Side-chain swaps in a nanobody against a Bdellovibrio HPt domain

The target, from an HPt domain-containing protein of Bdellovibrio sp. NC01, is: MHDPELLVTVEDLLRLRELDGGEMELMKSVSDYFFKTIFQDFERIQKLNEQEKLFEAQEEAHRLRASCLSLGLRPLGELFGAIEKNFVLWDEHGRREHLVRIEFCLNQSTKELSKVLESLLG

The starting binder, a nanobody of 118 residues, is: QVQLQESGGGLVQAGGSLRLSCAASAAIFRSNGMGWYRQAPGKERAAAAAATVSGRTRAADSVKGRFTISRDNAKNTVYLQMNSLKPEDTAVYYCAAGDDEDPDKTYWGQGTQVTVSS

The site is largely helical, with loops contributing target E52, W90 and D91. It mixes hydrophobic side chains, including F55, V88 and L89, with charged ones. The binder meets it through CDR2, CDR3 and framework residues: Y37 hydrogen-bonds to the backbone of target K85, while A47 and A60 lie against target F55. Numbering runs sequentially along each chain, not by an antibody scheme.

All structures and changes in binding described here are computed, and none is measured. Each step is compared with the incumbent, the best design up to that point.

Step 1, A50F/R58L in CDR2, is a large predicted loss. In the incumbent, A50 rests against target V88, while R58 forms a salt bridge with target E52 and lies along L54, F55 and V88, despite the nearby positive charge of R95. Leucine cannot keep that bridge, and phenylalanine needs more room than alanine. The variant has no reliable placement, and the two effects cannot be separated.

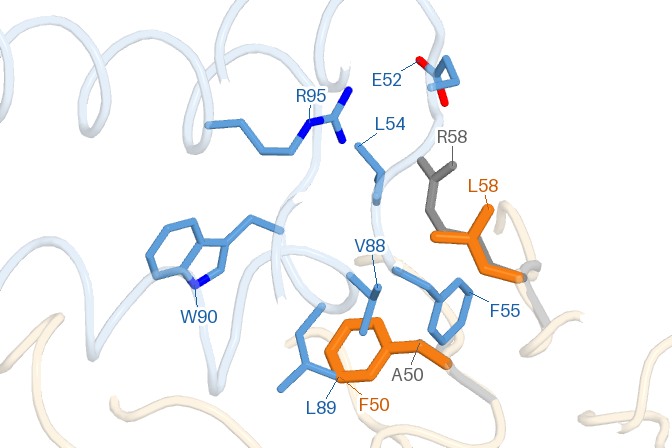
A50F/R58L laid onto the earlier pose near target E52, F55 and V88, with old side chains gray, new ones orange and target residues blue. Dashes in these pictures mark polar contacts in a single prediction; a bond that most other predictions lack is treated as absent in the text.

Step 2 makes R58Y alone and is predicted to be very harmful. Tyrosine could in principle cover the same hydrophobic patch, but no convincing complex emerges. Arginine's combination of a long, flexible stem and a charged tip probably matters here.

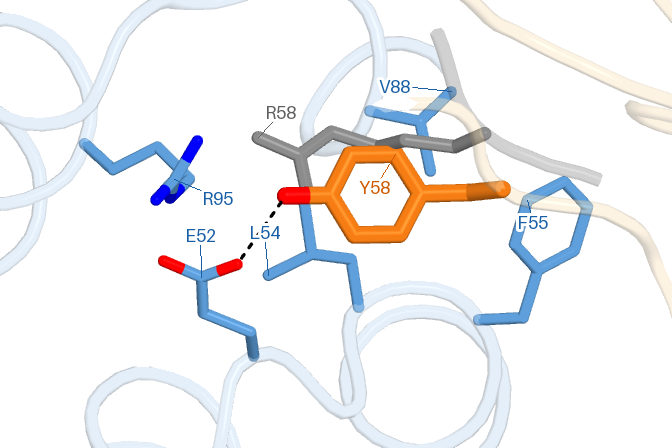
R58Y beside target E52, L54, F55, V88 and R95.

In step 3, T52W/P103Y brings a large predicted loss. T52 in CDR2 only grazes target residues V88 to D91, whereas P103 in CDR3 sits against target W90 and H98. The variant's position is uncertain; either new ring might crowd the site, and losing proline might loosen the loop.

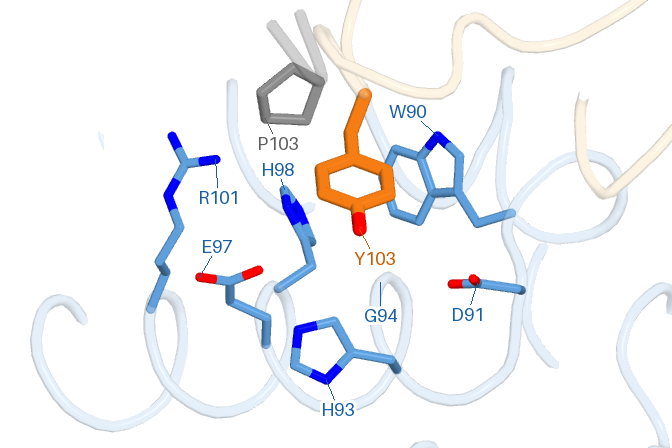
P103Y with target residues including W90, H98 and R101.

Step 4, G33V/K105G, is predicted to be strongly harmful. G33 in CDR1 skims target L89, and K105 in CDR3 skims target N86. Such light contacts explain little, and the variant yields no dependable structure. Added bulk at 33 and added flexibility at 105 are both possible causes.

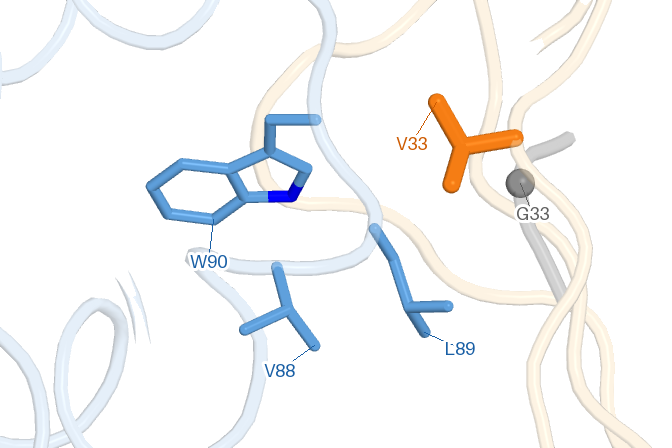
G33V near target V88, L89 and W90.

Step 5 tries A50F/R58I, for a large predicted loss. Like leucine, isoleucine offers hydrophobic surface but no charge for target E52, and the binder again finds no settled position. The phenylalanine's own effect beside target V88 remains unknown.

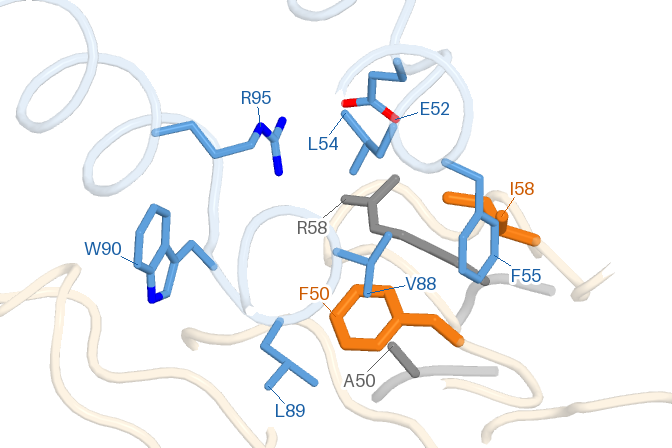
A50F/R58I near target E52, F55, V88 and L89.

With G35N/A59Y, step 6 is predicted to be very harmful. G35 in CDR1 is at the edge of contact with target L89, as is A59 in CDR2 with target F55. Both swaps enlarge small residues, which may disturb the fit, but the complex is too uncertain to show how.

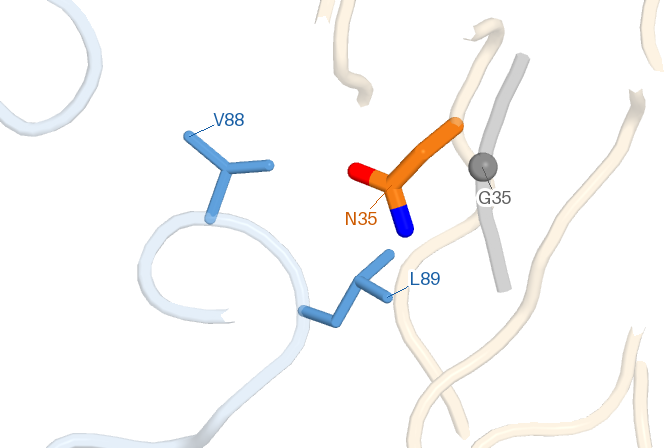
G35N beside target V88 and L89.

Step 7, R58K/D100N, is a large predicted loss. The binder shifts: K58 still meets target F55, but pairs with E59 instead of E52 and gives up L54 and V88. Binder A50 moves from target V88 to F55, and position 100 in CDR3 brushes target D91 instead of W90. Positive charge alone may be insufficient at 58, although D100N could share responsibility.

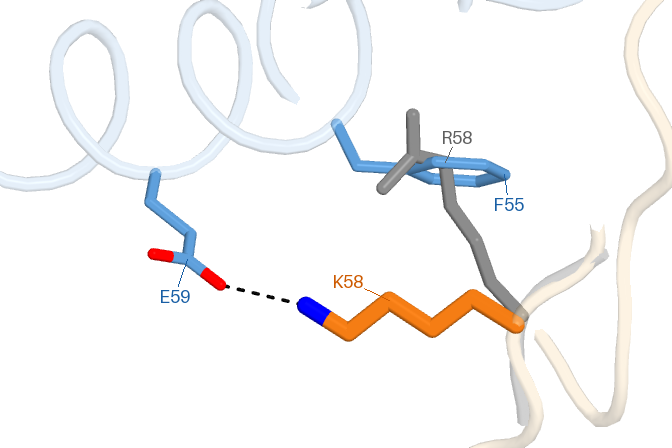
R58K with target F55 and E59, the old binder laid onto the new pose.

Step 8, G98A in CDR3, is predicted to be helpful. Glycine hardly reaches target L89, whereas alanine nestles against both N86 and L89, and binder T52 also gains contact with L89. The added methyl group probably fills a small gap and may steady the backbone. This design becomes the incumbent.

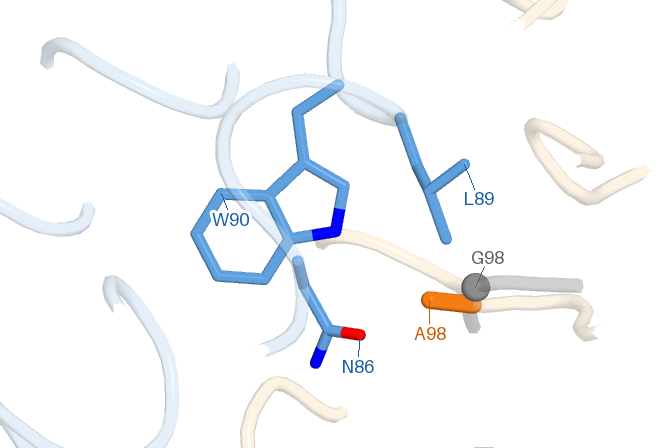
G98A among target N86, L89 and W90.

In step 9, G35T gives a large predicted loss. Threonine makes only glancing contact with target V88 and L89, and the binder moves. Its Y37 loses target L89 and its T52 loses W90, while its E44 comes against target H62 and its D61 nears the like-charged target E56. This single swap suggests that position 35 has little room for a side chain.

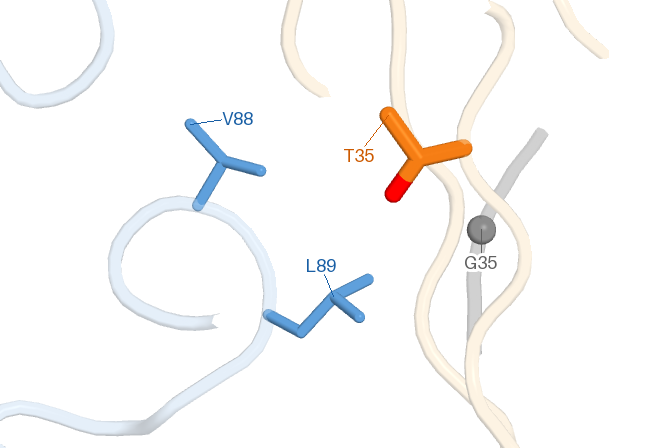
G35T next to target V88 and L89.

Step 10, R56K/D104F, is a predicted gain. In CDR2, lysine keeps arginine's salt bridge with target E52. In CDR3, D104 has no consistent contact in the incumbent and lies near the like-charged target E78 in the starting design. F104 lies against target E78, L79 and A82, though binder T52 loses its contact with L89. Covering this partly hydrophobic patch is the likelier source of the gain, but neither swap is tested alone. Both are carried forward.

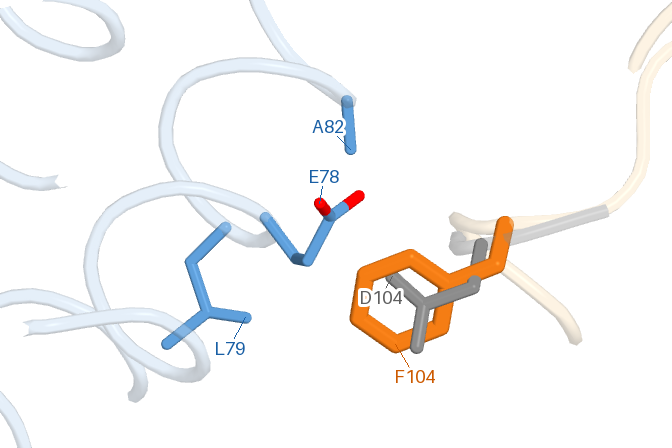
D104F against target E78, L79 and A82.

Step 11 introduces G35F/A59P and is predicted to be very harmful. The light contacts with target L89 and F55 give way to a complex that cannot be placed reliably. Phenylalanine may be too large at 35, as the threonine result suggests, and proline could also distort the CDR2 backbone.

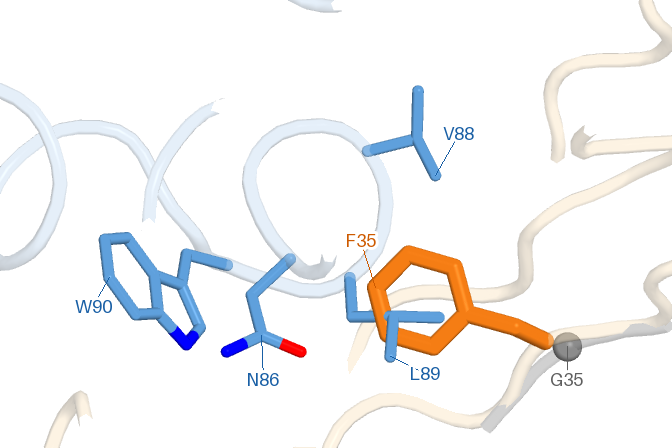
G35F laid onto the earlier pose near target N86, V88, L89 and W90.

For G33L/S54D, step 12, the predicted loss is large. In the incumbent, S54 in CDR2 hydrogen-bonds to target D91 through both backbone and side chain. Aspartate would put a negative charge beside that acid, while leucine adds bulk near target L89. No trustworthy pose distinguishes these explanations.

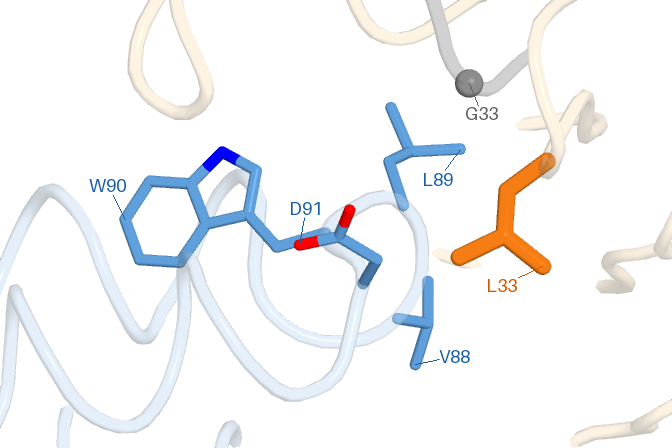
G33L near target V88, L89, W90 and D91.

Step 13, D100S, is predicted to be harmless, with no clear gain. Serine keeps the contacts with target W90 and G94 but drops aspartate's hydrogen bond to the G94 backbone, so that bond appears dispensable. The incumbent stays.

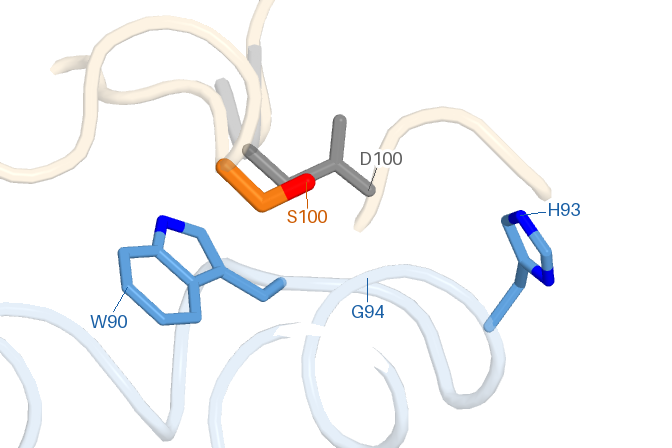
D100S beside target W90, H93 and G94.

Step 14, D99S/D100S, is predicted to be helpful. S100 behaves as in the previous step, and position 99 only brushes target W90 before and after. Since D100S alone is neutral, D99S seems to make the difference, by itself or in combination. The contacts do not say why, though less negative charge in CDR3 may suit this acidic target. Both serines enter the incumbent.

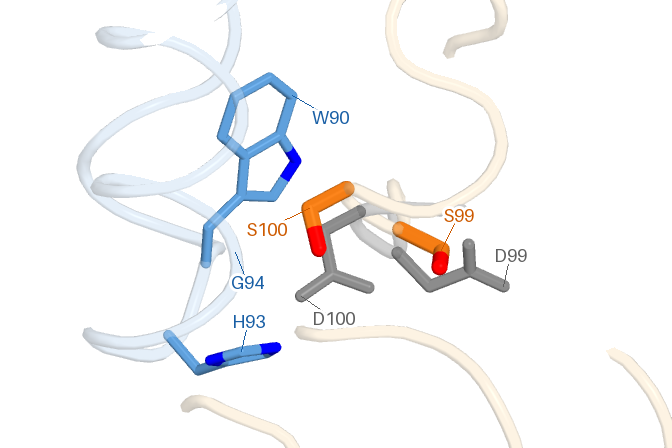
D99S/D100S near target W90, H93 and G94.

In step 15, A50W/S54K is predicted to be strongly harmful. W50 keeps contact with target V88, hydrogen-bonds to its backbone and reaches F55. K54 retains the backbone bond to target D91 but loses serine's side-chain bond. Elsewhere, binder Y37 parts from target L89 and binder R58 from target L54. The new contacts seem to come at the expense of the existing fit, although neither swap is isolated.

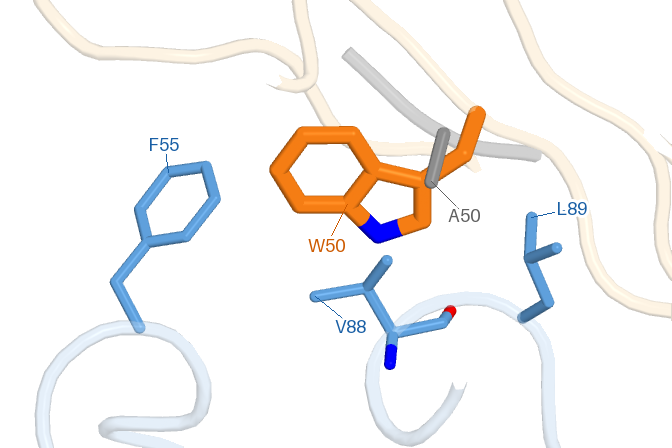
A50W among target F55, V88 and L89.

Step 16, G33D/A97N, produces a large predicted loss. Both G33 and A97, in CDR3, lie just within reach of target L89, and the variant has no credible placement. Larger polar groups may be poorly accommodated beside this leucine, but either swap could be responsible.

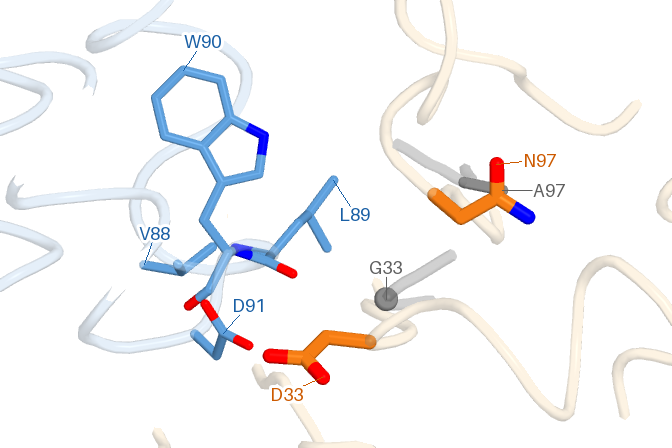
G33D/A97N near target V88, L89, W90 and D91.

The best design overall is that of step 14, carrying R56K/G98A/D99S/D100S/D104F. It has a confidently modelled interface and represents a large predicted gain over the start. Its sequence is: QVQLQESGGGLVQAGGSLRLSCAASAAIFRSNGMGWYRQAPGKERAAAAAATVSGKTRAADSVKGRFTISRDNAKNTVYLQMNSLKPEDTAVYYCAAASSEDPFKTYWGQGTQVTVSS

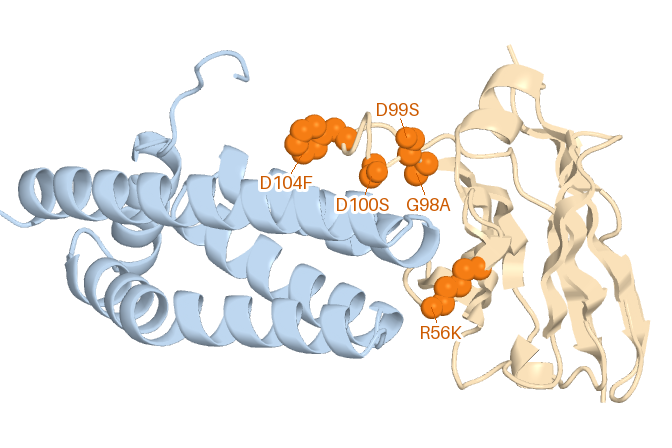
The whole final complex, with the target pale blue, the binder pale orange and the side chains that differ from the start as orange spheres.

Against this target, the predictions favor a close fit around F55, V88, L89 and W90, bordered by polar contacts. In the binder's CDR2, they favor arginine at 58 to span target E52 and the adjacent hydrophobic patch, a positive residue at 56, and small hydroxyl side chains at 52 and 54 to hydrogen-bond with target D91. Framework Y37 holds target K85 and L89, while alanines at 47 and 60 accommodate target F55. In CDR3, the favored pattern is alanine at 98 against target N86 and L89, serines at 99 and 100, proline at 103 against target W90 and H98, and an aromatic ring at 104 over target L79 and A82, with T106 bonding to target N86.

The predictions argue most directly against replacing binder R58 or enlarging G35. Larger residues at binder positions 33, 50, 52, 59 and 97 also accompany predicted losses, though only in paired swaps. A light contact should therefore not be read as spare room: the only favored enlargement beside target L89 is a single methyl group, and the favored new ring lies on the separate patch around target L79.